The target is cyclic pyranopterin monophosphate synthase from Opitutae, an enzyme of molybdenum cofactor biosynthesis. The site spans several of its strands, their neighboring loops and a short stretch of helix, and the binder is a nanobody.

Target sequence: MTQSLTHLNSQGQARMVDVSAKTVTRREAQAQAWVRYPDEAWEILSQNDFQTSKGAIADVARIGGIMGAKKTAELIPFCHTLPLERCKIQIEPDPATQRISILCSVATEAKTGVEMEALTGVSTAALTLYDMTKSLSHEIVIEEISLVSKTGGKSDFQRG

Starting nanobody: EVQLVESGGGLVQAGGSLRLSCAASGFEFSNRLMYWYRQAPGKQRVVVASIGITGGGAYSNSVKGRFTISRDNAKNTVYLQMNSLKPEDTAVYYCARYDLTSGGLTIHWGQGTQVTVSS

The predicted pose of the binder on its target:
Amino acid sequence: MTQSLTHLNSQGQARMVDVSAKTVTRREAQAQAWVRYPDEAWEILSQNDFQTSKGAIADVARIGGIMGAKKTAELIPFCHTLPLERCKIQIEPDPATQRISILCSVATEAKTGVEMEALTGVSTAALTLYDMTKSLSHEIVIEEISLVSKTGGKSDFQRG
Amino acid sequence: EVQLVESGGGLVQAGGSLRLSCAASGFEFSNRLMYWYRQAPGKQRVVVASIGITGGGAYSNSVKGRFTISRDNAKNTVYLQMNSLKPEDTAVYYCARYDLTSGGLTIHWGQGTQVTVSS
């Protein structure tokens, strides 16, 4: 199986992939990211039920993630503009590792996949979480941004 | 309505093994983190293990290497395989799931299953 860089032409120059001959299919993707908190910051967040004076972290981060996913083509070079039909952000605490899990699920009818929209969604939700909680510590870490699944293209992917 | 029902507890001799099950309903199980907690007599509930949506497990130091958490998303079930059991593993074991909303954190617990390890 040969893998190649599709964003490069035969002269090695960057380009958008030409999709004009492709058919529209149902495209779905999920991505995940984590935000890790050091002990003291996690303790404060937990004692406050993950609320801040600016609002619940889950609500604000979900909005930030949805906004980011919708703006993917503005942020990621060579991504096609896609109207998203579904974008869901799920946020869960993991006390076992002192992390907050973010899952972005995206779906649309399109000629290209939506894995970048899912990845951008979790990235901007994680940045939003960081911003809401940054006063607690500079040692907060956004980690493990990854694709969980995608379907509807040439090949499917499922992590794990 | 979220429901978590544990089973598989019992009496076992030290060094033995036991497999706990937790049947889940009332939510989209495959997209949720799941947990096992335990409560020893006279102590607070403490986390034992967690499992992510892709099947990765995390463990407390006291059980790492002996316990394995797993999930079957087709059956909406999370498992805890407990090997090399010690008397200090004696506890009520609870399945749990968190829910974080604008109203804050809610923890959904099962009713628990007793594990007793005799020396």

All structures and binding effects here are computed predictions rather than experimental measurements. Each candidate makes a substitution in the incumbent, the best design so far, and is compared with it. Residues are numbered sequentially along each chain, not by an antibody scheme.

What does N31D do in CDR1? The binder's N31 makes a backbone hydrogen bond to target Q90 and rests against L103. Predicted binding is about the same, so the starting design stays. D31 keeps both contacts and adds a hydrogen bond to target Q30, with no evident benefit.

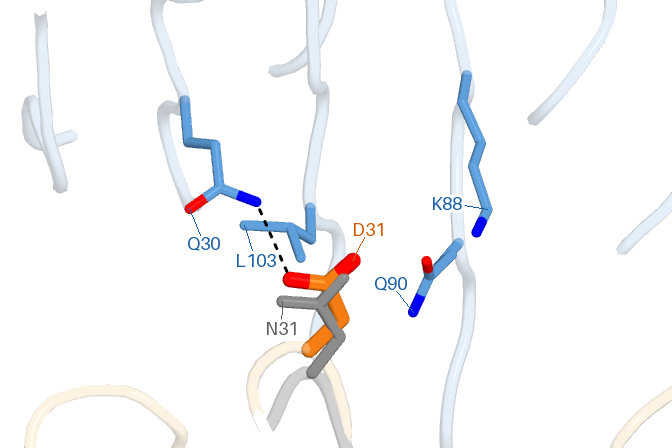
N31D beside target Q30, K88, Q90 and L103, with the old side chain in gray, the new one in orange and target residues in blue. In every panel, a dashed line is a polar contact in that particular model; only those that persist from model to model count as bonds in the text.

How does A58W fare in CDR2, where the binder's alanine only grazes target T97? The result is a large predicted gain, and this candidate becomes the incumbent. W58 lies against target A96 and T97, so its broad ring probably covers loop surface that a methyl group cannot reach.

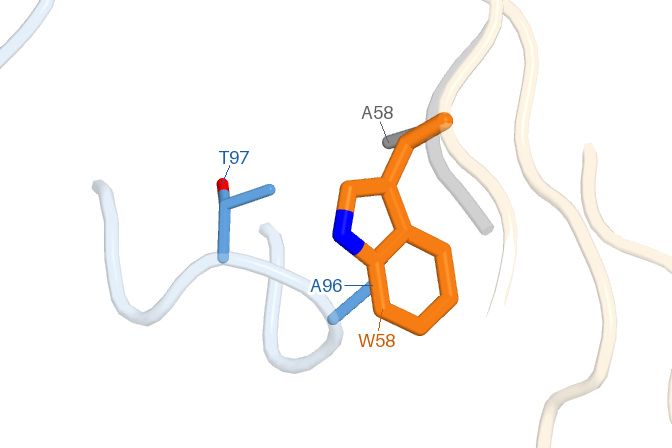
A58W with target A96 and T97.

What happens with R32Q? This CDR1 arginine leans on target Q90 and forms a salt bridge with E92. The substitution is predicted to weaken binding greatly. Q32 hardly reaches either residue, although binder N31 gains a hydrogen bond to Q90. Lost charge, lost packing or both could be responsible.

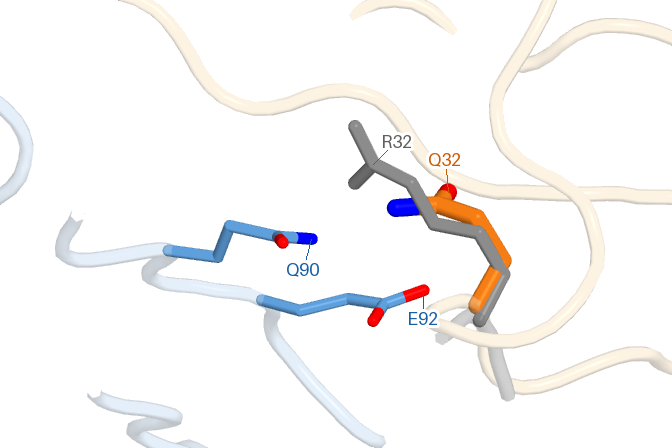
R32Q with target Q90 and E92.

And L33R, next door? The binder's leucine sits against target W34, E92 and D94, with a backbone hydrogen bond to E92. Predicted binding barely moves, and leucine stays. R33 keeps the backbone bond and forms a salt bridge with D94, but loses W34 and approaches the target's positive R99. Binder Y35 also loses its hydrogen bond to the backbone of target P93. The gains and costs plausibly cancel.

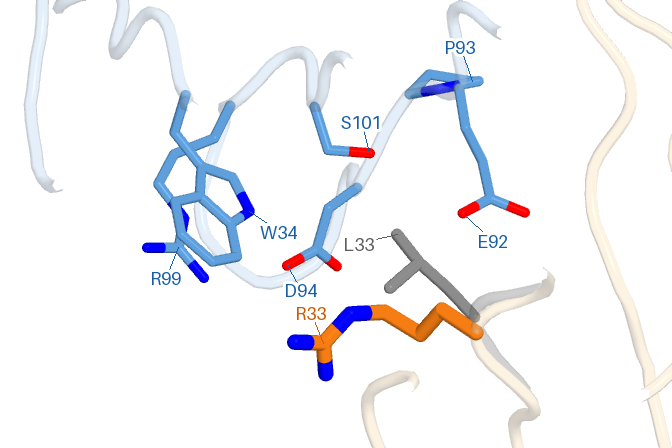
L33R among target W34, E92, P93, D94, R99 and S101.

What comes of S102F in CDR3, where the serine makes a backbone hydrogen bond to target Q51? This candidate is less likely to bind, by the model. F102 meets target D59, but the Q51 bond disappears, as does the contact between framework V47 and target A96. The bulky ring may pull the loop out of its hydrogen-bonding position.

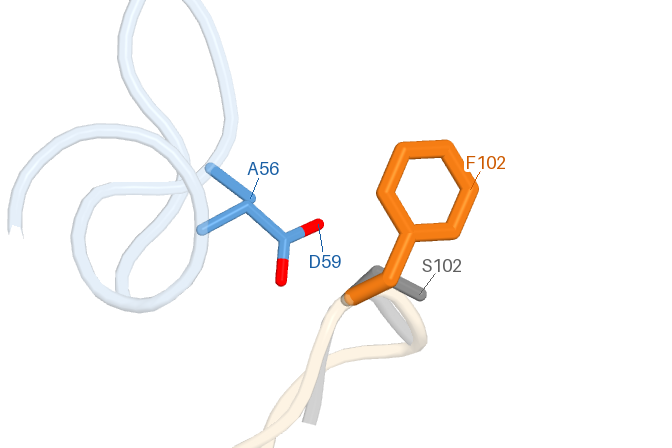
S102F with target A56 and D59.

Does I53L make a difference? In CDR2, I53 nestles against target Q32, L103 and V148. The answer is a predicted loss. L53 retains Q32 and L103 but loses V148, and binder V47 again parts from target A96. The two side chains are equal in size, so the place where they branch likely matters here.

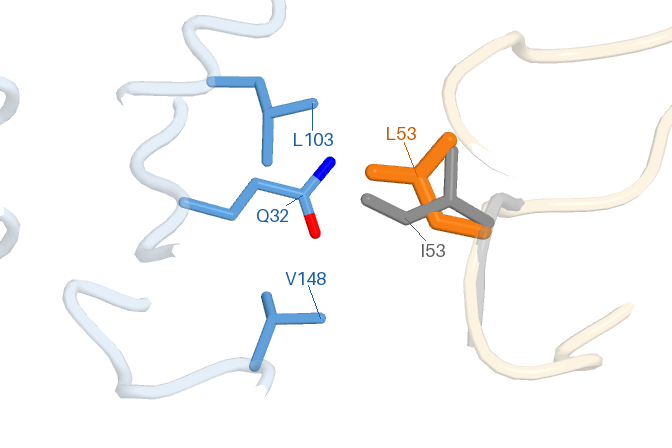
I53L with target Q32, L103 and V148.

What about R32F, replacing the arginine that contacts target Q90 and pairs with E92? Predicted binding is essentially level, so the incumbent stands. F32 still presses against Q90, though the salt bridge is gone, along with the binder's Y35 bond to P93 and V47 contact with A96. Set beside R32Q, this suggests that packing against Q90 matters more than positive charge.

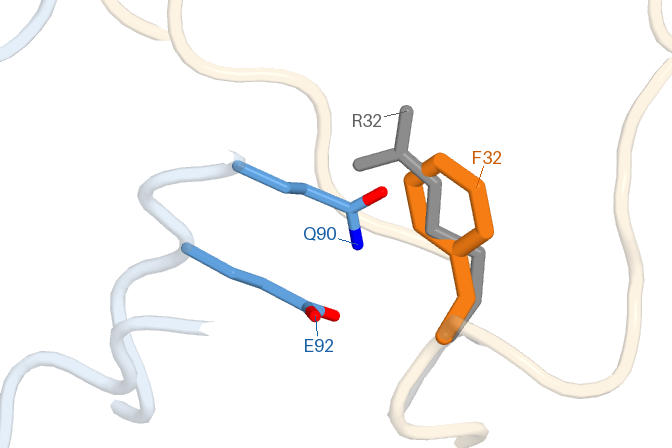
R32F with target Q90 and E92.

How does W58R compare, given that the tryptophan covers target A96 and T97? It is predicted to weaken binding. R58 contacts only T97, and binder Y35 loses its bond to target P93. Alanine and arginine both miss A96, which supports the idea that a broad, flat side chain suits this loop.

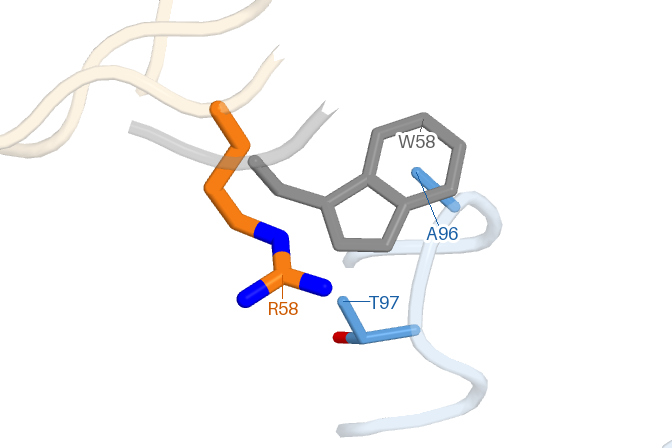
W58R with target A96 and T97.

What does T54D bring to CDR2, where the threonine touches target V148 and R159? It brings a predicted loss. D54 stays against R159 without forming a salt bridge and gives up V148, while binder R32 loses its packing against target Q90. Aspartate lacks threonine's methyl group and is probably a poorer neighbor for the nonpolar valine.

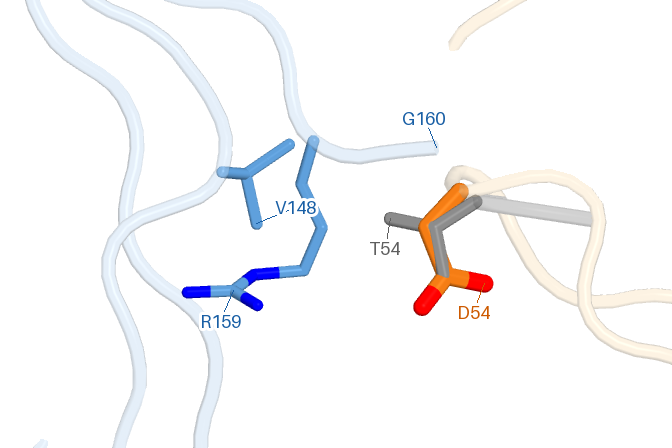
T54D with target V148, R159 and G160.

Does Y98F change anything? This CDR3 tyrosine lies against target P93 and P95. Modelled binding is about the same, and tyrosine is retained. F98 meets both prolines too, suggesting that the ring does the work and the hydroxyl adds little.

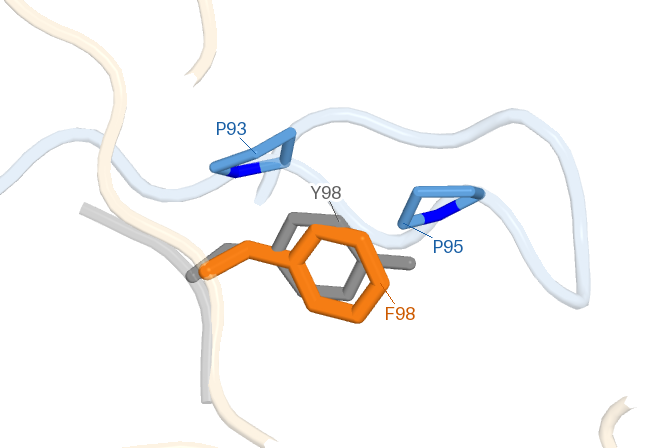
Y98F with target P93 and P95.

How does N31D behave now that the binder carries W58? N31 still has its backbone hydrogen bond to target Q90 and its contact with L103. Again there is no appreciable predicted change, and N31 stays. D31 preserves those contacts and adds the bond to target Q30, while binder V47 loses target A96. Either side chain seems to serve.

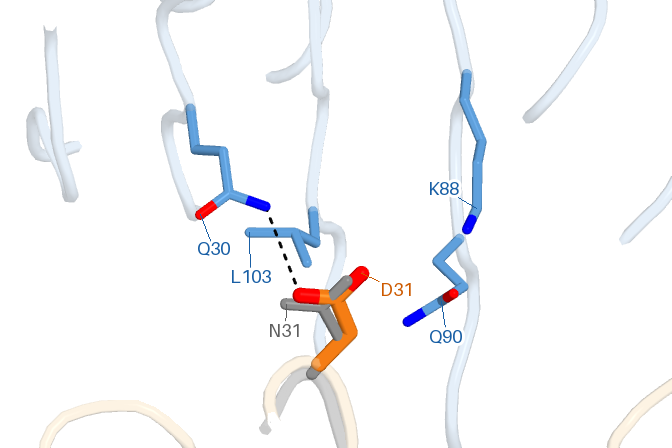
N31D with target Q30, K88, Q90 and L103.

What follows from S50D, at a CDR2 serine that only brushes target D94 and A96? The candidate is far less likely to bind, by the model. No reliable bound arrangement emerges, so its contacts cannot be interpreted. Repulsion from D94 and simple crowding are both possible causes.

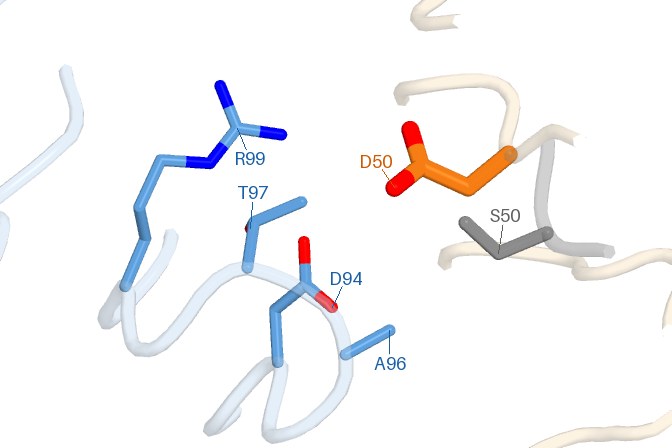
S50D with target D94, A96, T97 and R99.

What is the effect of G103E in CDR3? The glycine makes only glancing contact with target D49 and Q51. Predicted binding holds steady, and the incumbent is kept. E103 is similarly detached from both, so it probably faces solvent. Binder V47 loses target A96 here too, apparently at little cost.

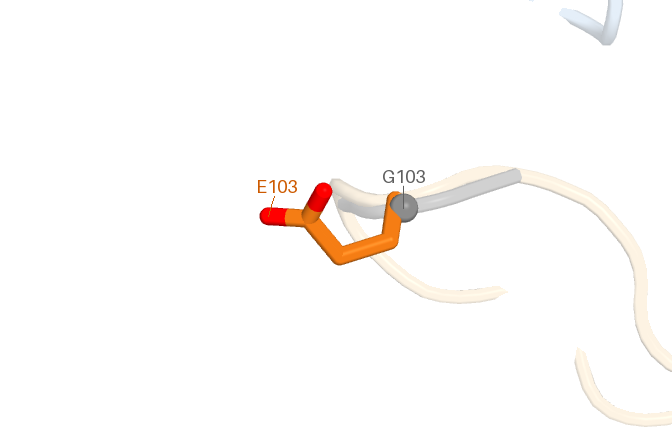
G103E, with no target residue near enough to be drawn.

How does S50V turn out, putting a nonpolar group where the serine skims target D94 and A96? It gives a large predicted loss, again without a dependable model of the complex. Valine is uncharged, so repulsion cannot explain both results at this position. A need for serine's small size or its hydroxyl would fit, but the contacts do not settle it.

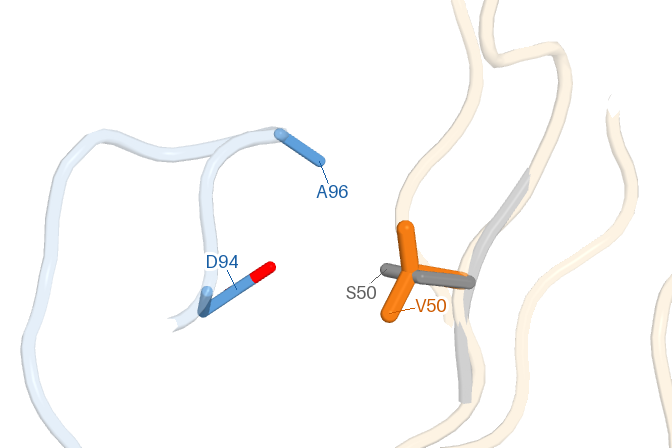
S50V laid onto the earlier design's pose, with target D94 and A96.

What does L105S do? This CDR3 leucine rests on target F50 and P93 and makes a backbone hydrogen bond to D49. The substitution is predicted to strengthen binding, and the candidate becomes the incumbent. S105 gives up P93 but keeps F50 and the backbone bond, and adds a hydrogen bond to D49. Meanwhile, binder L100 gains contact with target I91. The gain may come from the new polar bond, from a smaller residue letting CDR3 settle closer, or from both.

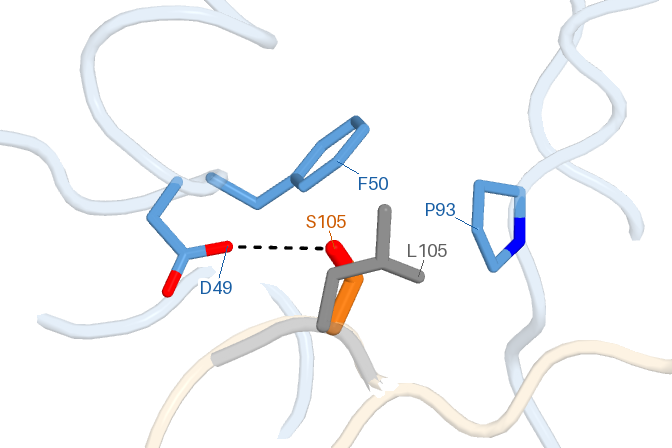
L105S with target D49, F50 and P93.

Where does S102Q lead, at the serine whose backbone bonds to target Q51? It leads to a predicted loss. Q102 loses that bond and makes only faint contact with target Q51, A56 and D59. An aromatic and a polar replacement both break the bond, which suggests that this turn prefers a small residue.

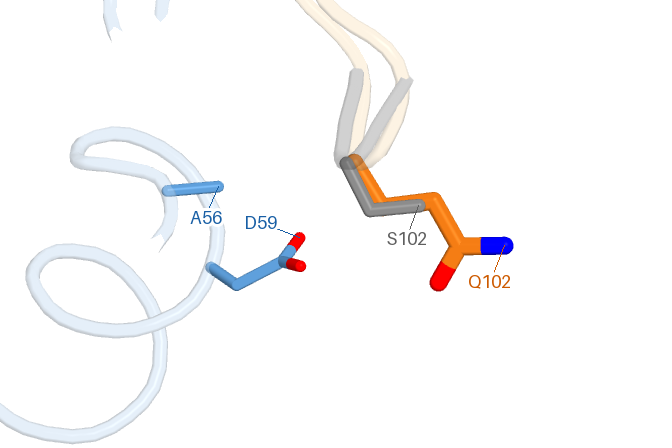
S102Q with target A56 and D59.

The best design overall is A58W/L105S. By the model, it is far more likely to bind than the starting nanobody, and its interface is predicted with confidence.

Final nanobody: EVQLVESGGGLVQAGGSLRLSCAASGFEFSNRLMYWYRQAPGKQRVVVASIGITGGGWYSNSVKGRFTISRDNAKNTVYLQMNSLKPEDTAVYYCARYDLTSGGSTIHWGQGTQVTVSS

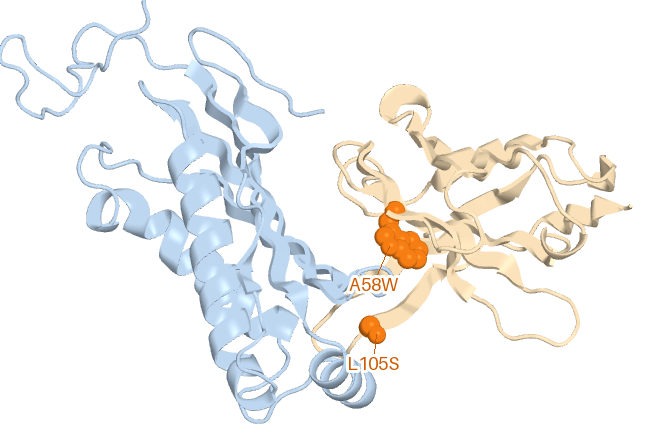
The whole final complex, with the target in pale blue, the binder in pale orange and the side chains that differ from the start as orange spheres.

Against this target, the predictions favor close packing from all three CDRs. In CDR1, they favor a side chain at 32 that lies against target Q90, as arginine and phenylalanine do, flanked by backbone hydrogen bonds from positions 31 and 33. In CDR2, they favor beta-branched I53 and T54 beside target V148, and tryptophan at 58 over target A96 and T97. In CDR3, they favor an aromatic ring at 98 on the target's prolines, and serines at 102 and 105 bonding to target Q51 and D49. Binder Y35, which hydrogen-bonds to target P93 and D94, and binder L100, set among target F50, I57, A58, I91 and P93, also carry the modelled interface, though neither is varied here.

The predictions argue against aspartate or valine at binder position 50 and glutamine at 32 most strongly, and also against leucine at 53, aspartate at 54, arginine at 58 and larger residues at 102. No substitution that adds a charge improves predicted binding, even when it makes a salt bridge, so fit appears to be a better guide than charge on this surface.